Q: A single glutamate stands out on one helix of this target, because binder residues from all three loops crowd around it. The target is the HTH-type transcriptional repressor YtrA from Bacillota, and the binder is a nanobody. Which glutamate is it, and what surrounds it? These are the chains, each numbered straight along from its first residue.

Target: MQLKDQIKCAIATGRLRPGEQLPTVRQLAVELRINPNTVSRVYSELEREGLLATRQGKGSFVQEKNVVSPALPVLEKLIDDLLVRALELGFSIDQVMDILQKKVKEAEPIGPEKGKRE

Starting nanobody: QVQLVEYGGGSVQAGGYLRLSCVASGSSFRTNTMGWYRQAPGKERELVASITSVFIEEYADSVKGRFTISRDNAKNTVYLQMNSLKPEDTAVYYCAALVIGDIDRIYWGQGTQVTVSS

This is the structural model for those sequences.
């Protein structure tokens, strides 16, 4: 479960870009020191969810998303549901924005090059 | 064959920050685990941080919360953001690529000096 969520997060934040090739099941299993069957299951689940596509003889790739406008209402509804649920859990809108901003910052690879703290 | 070139080293006062970058040339950057190692005078080379092909990060305990590793596969570049620097972070920092194949291999850059003064 942790592996699947991490790959989904990398795709959602753009660190893994549409059309980008993932390692083979064997490569990733060796890289992470886990059972290949776990990697295979994760790849299959992500493919079923439309996040990965298999190209014959070449492996697994991040699904290419060409359509922007038909998906906008879906995204807007997810955000509405997020805000409603956050309020139910006792969070303010400011807190939600702070959390979102933190997660976006965690996805960015580059901070300031040099300087003094504070 | 993978060739690695580090940039961004230098001198900074304690509490400061630096960003290191490592540009890779050669095949298969996207599928390699990338890492930063460091070696202080008279000590063994030690892992500082690593990032897998699916953006899973690991850190040495001594740098957790202060350093962030990231990668940009489009630029074949791996970064190390070093915040809240301490004099004990002074070392030569090496970029490394773990290439998994019939025989696993580690490729090293030439290293870049980071000096943190009191």
């Amino acid at each position: 479960m942790q592996l699947k969520d991490q790959i989904k997060c990398a795709i959602a934040t753009g660190r893994l870009r549409p059309g980008e090739q993932l390692p083979t099941v064997r490569q990733l299993a060796v890289e992470l020191r886990i059972n290949p069957n776990t990697v295979s299951r994760v790849y299959s689940e992500l493919e079923r969810e439309g996040l990965l596509a298999t190209r014959q003889g070449k492996g697994s790739f991040v699904q290419e998303k060409n359509v922007v406008s038909p998906a906008l209402p879906v995204l807007e509804k997810l955000i509405d549901d997020l805000l409603v649920r956050a309020l139910e859990l006792g969070f303010s809108i400011d807190q939600v924005m702070d959390i979102l901003q933190k997660k976006v910052k965690e996805a960015e690879p580059i901070g300031p090059e040099k300087g003094k703290r504070e | 064959q993978v060739q690695l070139v580090e940039y961004g080293g230098g001198s900074v006062q304690a509490g400061g920050y630096l960003r290191l970058s490592c540009v890779a040339s050669g095949s298969s950057f996207r599928t390699n685990t990338m890492g930063w190692y460091r070696q202080a005078p008279g000590k063994e080379r030690e892992l500082v941080a690593s990032i897998t092909s699916v953006f899973i990060e690991e850190y040495a305990d001594s740098v957790k919360g202060r350093f962030t590793i990231s990668r940009d596969n489009a630029k074949n570049t791996v970064y190390l953001q070093m915040n809240s620097l301490k004099p004990e972070d002074t070392a030569v920092y090496y970029c490394a690529a773990l290439v998994i194949g019939d025989i696993d291999r580690i490729y090293w850059g030439q290293g870049t000096q980071v000096t943190v003064s009191s």

A: It is the target's E31. In the starting design, the binder's T33 in CDR1 and S53 in CDR2 each hydrogen-bond to it through both backbone and side chain, while T52 in CDR2 and I100 in CDR3 pack against it. Nearby, the binder's R30 forms a salt bridge with the target's E20, and V54, F55 and I56 in CDR2 cover mostly greasy target residues such as I7, L16, P23, L28 and L32. All of this is computed: the structures are models, and each binding change is a model's estimate, with no laboratory measurement behind it.

Q: Take the starting design as the parent. What happens in the mutant with I100V and I106R, both in CDR3?

A: In the parent, I100 packs on the target's V30 and E31, while I106 has no lasting contact with the target. The pair is a predicted gain, so this mutant becomes the parent. V100 now packs on Q27 and V30, R106 still touches nothing steadily, and the framework residue Q81 loses its packing on G111. Valine is smaller than isoleucine but still nonpolar, which probably lets it stay against V30. The contacts don't explain the gain, and the two changes can't be credited separately.

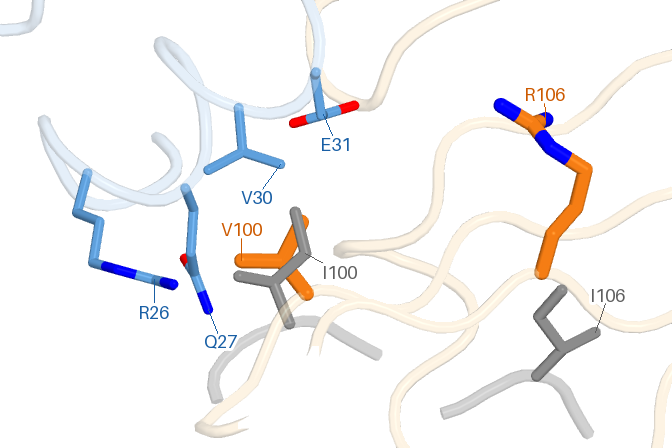
I100V and I106R in close-up, with the old side chains in gray, the new ones in orange and the target's R26, Q27, V30 and E31 in blue. The close-ups each come from a single predicted structure, whose polar contacts are dashed; some don't hold up in repeat predictions, and the text doesn't count them.

Q: Starting from that new parent, what does V54I do in CDR2?

A: V54 packs on the target's L16, P23 and L28, a greasy patch. The change is predicted to leave binding about the same, so the parent stays. I54 keeps all three neighbours and adds I7. Both side chains are nonpolar, which likely explains why the swap is tolerated; the extra contact brings no predicted benefit.

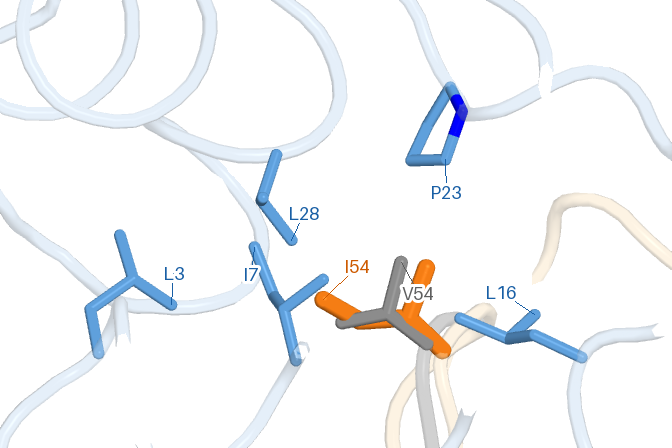
V54I in close-up, with the target's L3, I7, L16, P23 and L28.

Q: Now two changes in CDR1: R30S and T33N. What do they replace?

A: The parent's R30 hydrogen-bonds through its side chain to the backbone of the target's Q21. T33 packs on E31 and hydrogen-bonds to it through its side chain. Together the changes are expected to hurt, and the parent is kept. S30 reaches nothing steadily. N33 still packs on E31, but its hydrogen bond now comes from the backbone rather than the side chain. The disturbance spreads: T52 stops packing on E31 and S53 loses both its hydrogen bonds there, while V54 gains I7 and L22 and L98 gains E31. One inference is that new greasy contacts don't make up for lost polar ones around a charged glutamate, though the loss can't be assigned to either change.

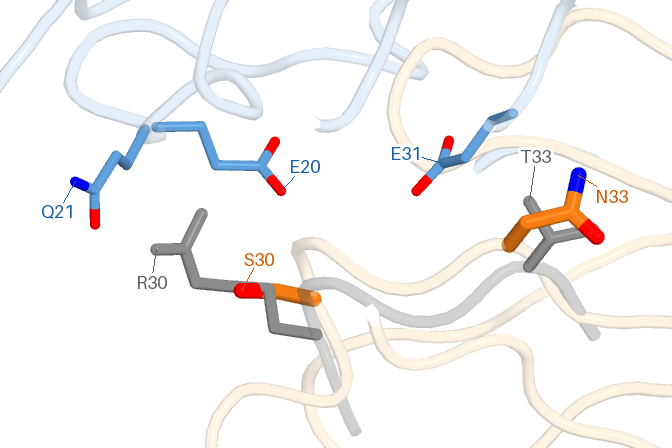
R30S and T33N in close-up, with the target's E20, Q21 and E31.

Q: And T33I in CDR1 with L98R in CDR3, again on the parent?

A: T33 has the same packing and side-chain hydrogen bond to E31, and L98 only grazes V30 and E31. The pair is a large predicted loss, so the parent stands. I33 still packs on E31 but has no hydrogen bond to it, R98 merely brushes V30, and the backbone hydrogen bond from the binder's G101 to the target's R26 disappears. Isoleucine's side chain can't hydrogen-bond, a likely handicap beside a glutamate, but L98R may share the blame.

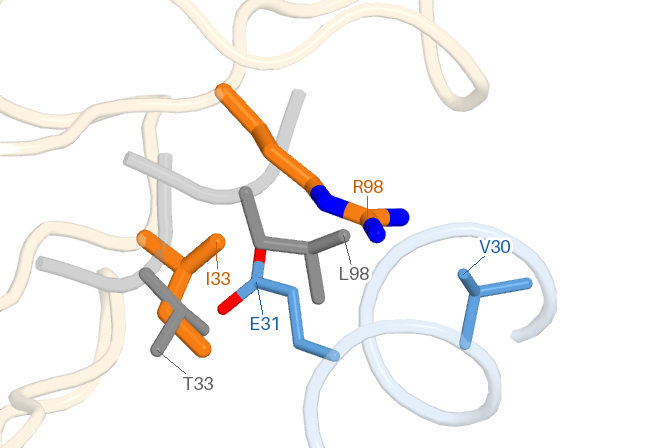
T33I and L98R in close-up, with the target's V30 and E31.

Q: What if position 33 becomes proline and the greasy CDR2 position changes too: T33P and V54R?

A: T33 supplies the polar contact with E31, and V54 packs on L16, P23 and L28. This mutant is predicted to impair binding severely, and the parent is unchanged. The model settles on no trustworthy placement for it, so there are no new contacts to read. A charged arginine probably suits that nonpolar patch poorly, and proline has no hydroxyl to offer E31. Which matters more is unresolved.

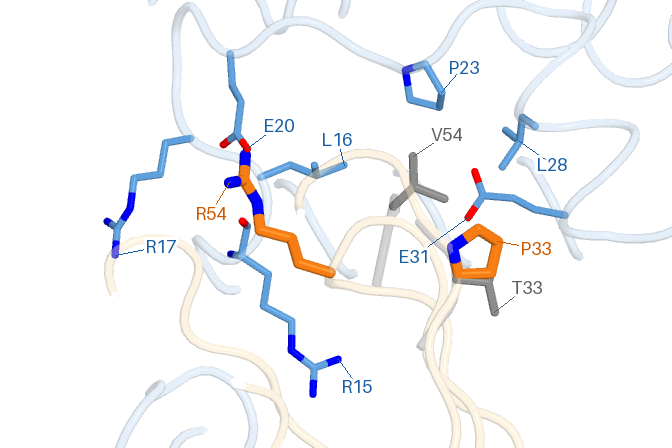
T33P and V54R laid onto the earlier design's pose, with the target's R15, L16, R17, E20, P23, L28 and E31.

Q: Consider T33I again, now joined by V100A in CDR3.

A: The parent's T33 holds E31 as before, and V100 packs on Q27 and V30. The result is a large predicted loss, and the parent remains. Here too the model gives no dependable placement. Alanine is smaller than valine and would offer V30 less nonpolar surface, while isoleucine gives up threonine's hydroxyl. Either could contribute.

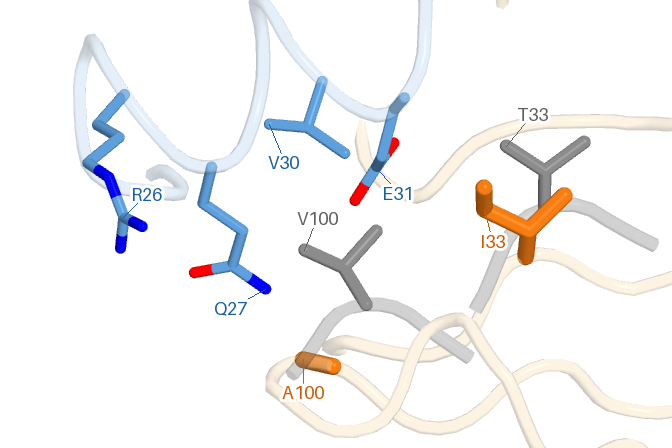
T33I and V100A in close-up, with the target's R26, Q27, V30 and E31.

Q: What about a single change in CDR2, T52V?

A: T52 packs on the target's E31. Swapping it for valine is expected to hurt badly, so the parent is retained. No reliable pose comes out, so replacement contacts can't be described. This change stands alone, which makes the effect its own. Valine is close to threonine in size but lacks the hydroxyl, so lost polarity is the likelier cause, even though the parent shows only packing here.

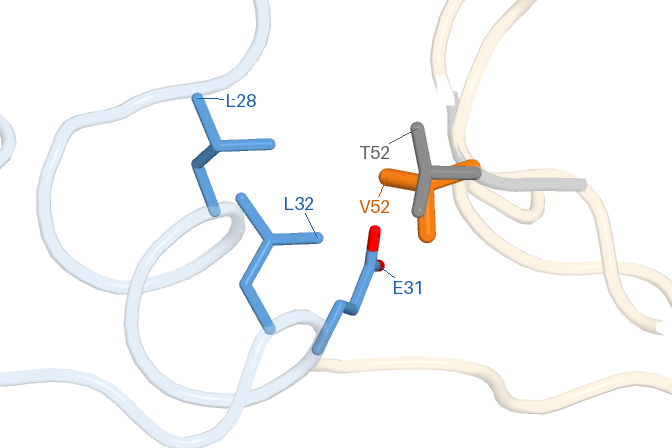
T52V in close-up, with the target's L28, E31 and L32.

Q: And T33I with V100S?

A: The residues replaced are the ones that hydrogen-bond to E31 and pack on Q27 and V30. Binding is predicted to be heavily impaired, and the parent carries on. The interface can't be placed with confidence. Serine is smaller and more polar than valine, probably a poorer match for V30, but T33I is present as well, so this doesn't isolate position 100.

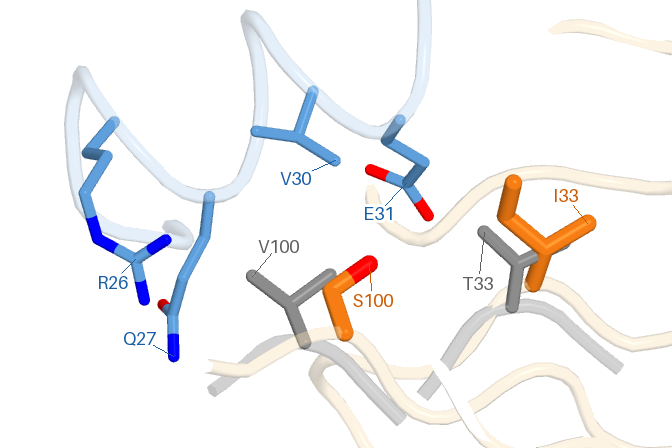
T33I and V100S in close-up, with the target's R26, Q27, V30 and E31.

Q: Next is S28D, a CDR1 change at a residue with no steady target contact.

A: S28D is predicted to improve binding, and this mutant becomes the parent. D28 makes no steady contact with the target either, although the modelled pose shifts. As the only change, it earns the credit, but the contacts don't say why it helps.

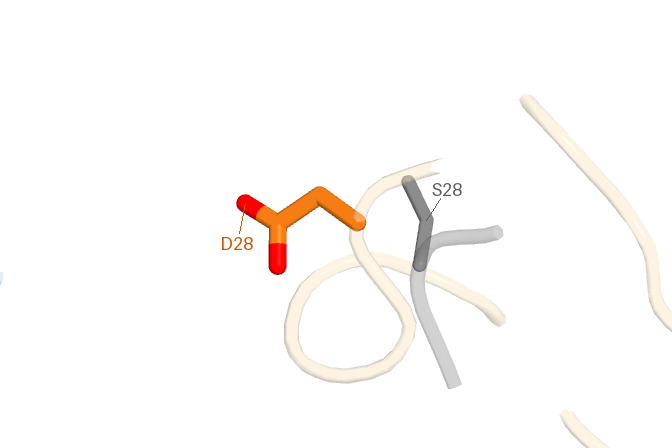
S28D in close-up, with no target residue near enough to be drawn.

Q: On this new parent, what do T33I and R106D do together?

A: T33 again packs on E31 and hydrogen-bonds to it, while R106 touches nothing steadily. The mutant is a large predicted loss, so the parent keeps its place. Its pose is too uncertain to read. T33I has now appeared with four different partners, each time with a severe predicted loss. That makes it a strong suspect, probably because its side chain can't answer E31's polarity, but it has never been tested alone.

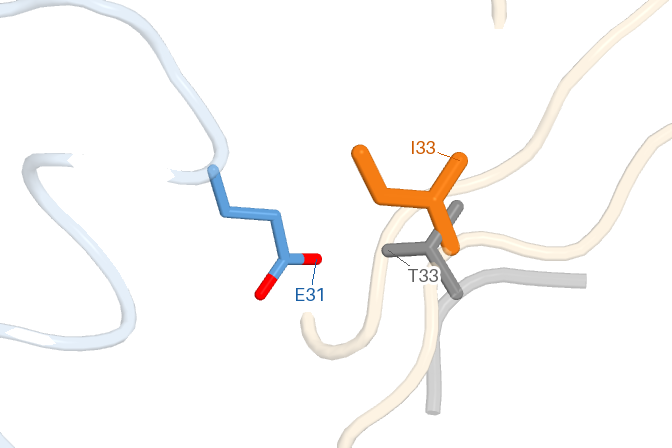
T33I in close-up, with the target's E31.

Q: How about T31Y in CDR1 with I51M in CDR2?

A: T31 makes a backbone hydrogen bond to the target's Q27, and I51 barely reaches R15. The pair is a predicted gain and becomes the parent. Y31 keeps the backbone bond to Q27, packs on P23, and uses its side chain to hydrogen-bond to the backbone of Q21. M51 still only skims R15. The pose shifts, and the neighbouring R30 gains a salt bridge with E20. Tyrosine combines an aromatic ring with a hydroxyl, which plausibly suits this mixed surface, though I51M can't be ruled out as a contributor.

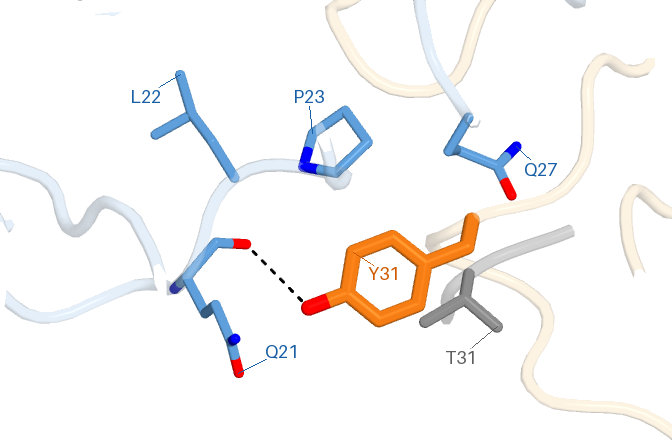
T31Y in close-up, with the target's Q21, L22, P23 and Q27.

Q: With that salt bridge in place, what follows from R30S plus G101A in CDR3?

A: R30 pairs with the target's E20, and G101 makes a backbone hydrogen bond to R26. Together the changes are expected to hurt, and the parent holds. S30 makes no steady contact, A101 keeps the bond to R26, and Q81 gains packing on I110. Losing a positive charge opposite E20 is the likeliest reason, since position 101 keeps its contact, but the pair doesn't prove it.

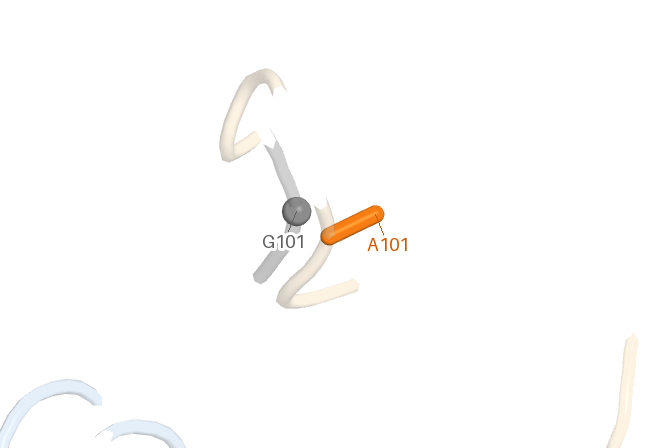
G101A in close-up, with no target residue near enough to be drawn.

Q: And R30L with S53G?

A: This replaces the partner of E20, along with a serine that hydrogen-bonds to E31 through both backbone and side chain. It is a severe predicted loss, and the parent is kept. No firm pose emerges. Leucine carries no charge for E20, and glycine has no side chain to bond with E31, so both changes plausibly cost something.

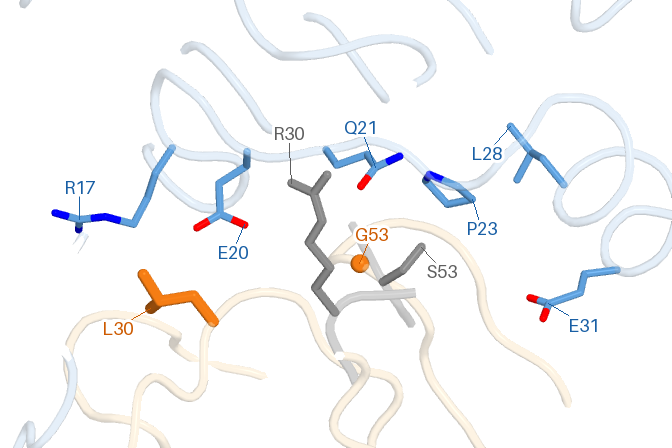
R30L and S53G in close-up, with the target's R17, E20, Q21, P23, L28 and E31.

Q: What of the CDR1 neighbours N32L and T33N?

A: N32 just grazes E31, whereas T33 packs on it and hydrogen-bonds to it. The pair is predicted to impair binding greatly, leaving the parent as it was. The model offers no pose worth interpreting. Asparagine is polar like threonine but larger, so polarity alone may not be enough at 33. N32L also puts a greasy side chain near a charged residue, and the two effects can't be separated.

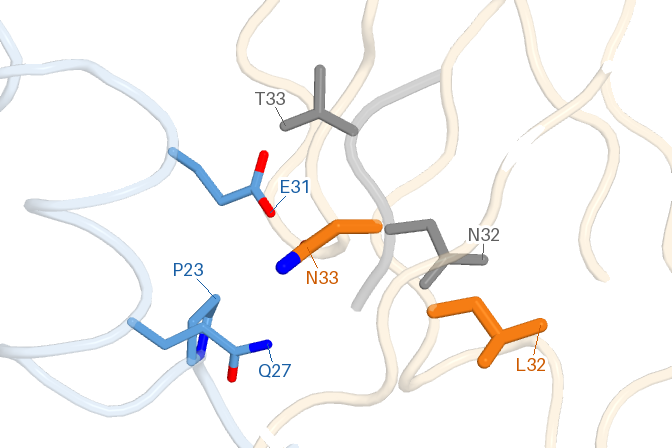
N32L and T33N in close-up, with the target's P23, Q27 and E31.

Q: Back to position 52, with T52R alone?

A: T52 now packs on both E31 and L32. Arginine here is expected to hurt badly, so the parent stays. Its contacts can't be read with confidence. Arginine's charge is opposite to that of E31, yet that doesn't rescue it; its much larger size is the probable problem. Valine, similar in size but without the hydroxyl, fared badly too, so the site seems to call for something both small and polar.

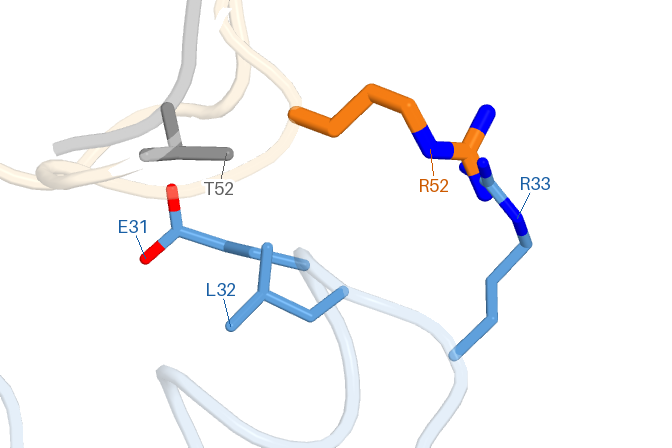
T52R laid onto the earlier design's pose, with the target's E31, L32 and R33.

Q: And Y31F with F55L?

A: Y31 hydrogen-bonds through its side chain to Q21's backbone, packs on P23, and keeps its backbone bond to Q27. F55 packs on R15 and L16. The pair is a large predicted loss, and the parent is unchanged. F31 packs on Q21, L22, P23 and Q27 and retains the bond to Q27, but the side-chain bond to Q21 is gone. L55 keeps its two neighbours. The pose shifts: R30 loses its salt bridge with E20, V54 loses L16, and T33 gains a backbone hydrogen bond to E31. Phenylalanine lacks tyrosine's hydroxyl, a likely part of the cost, but F55L came along with it.

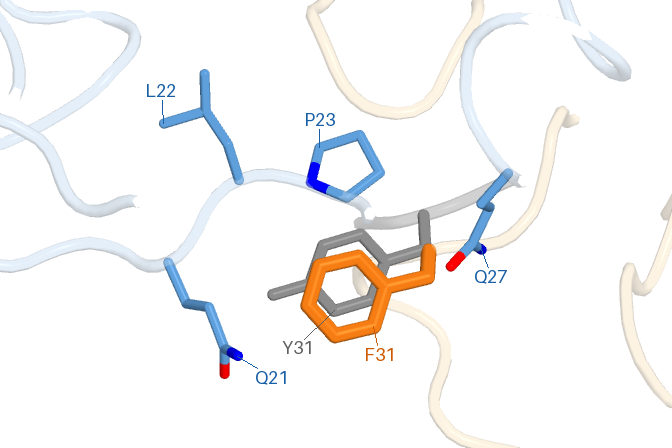
Y31F in close-up, with the target's Q21, L22, P23 and Q27.

Q: Which design ends up best, then?

A: The current parent, carrying I100V, I106R, S28D, T31Y and I51M. Its predicted binding is far better than the starting design's.

Final nanobody: QVQLVEYGGGSVQAGGYLRLSCVASGSDFRYNTMGWYRQAPGKERELVASMTSVFIEEYADSVKGRFTISRDNAKNTVYLQMNSLKPEDTAVYYCAALVVGDIDRRYWGQGTQVTVSS

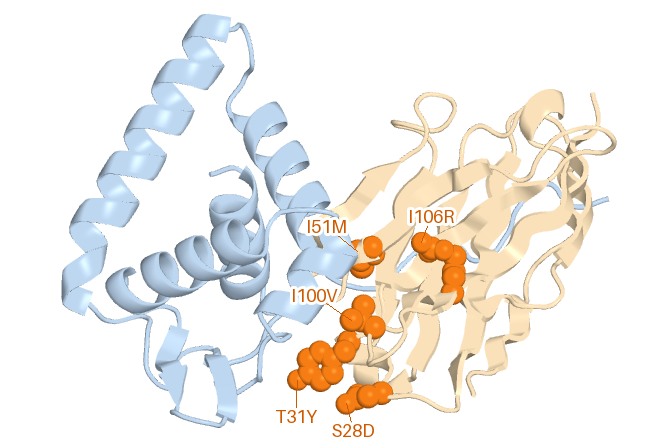
The whole final complex, with the target in pale blue, the binder in pale orange, and the side chains that differ from the start as orange spheres.

Q: What does this target want from a binder?

A: The predictions favor small polar side chains around the target's E31. At 52, both valine and arginine fail alone, so threonine is the choice to keep. At 33, threonine is also favored: isoleucine, proline and asparagine all appear only in losing mutants, though always with a partner. S53 bonds to E31 as well, but its only test was shared.

Beside that cluster, a positive charge at 30 suits E20, and tyrosine at 31 suits the surface formed by Q21, P23 and Q27. The evidence for both comes from paired changes. Position 54 should stay nonpolar: valine and isoleucine rank alike, while arginine appears in a failure. Position 100 seems to want a modest greasy side chain against V30; alanine and serine did poorly, but only alongside T33I.

The final model also pairs the binder's E57 with R15, E58 with R33, and D104 with R26. These are sensible charge matches to preserve, although none was tested. What to avoid is greasy or bulky replacements facing E31, and charge in the patch under V54. S28D is a reminder that a change can be predicted to help without any contact that explains it.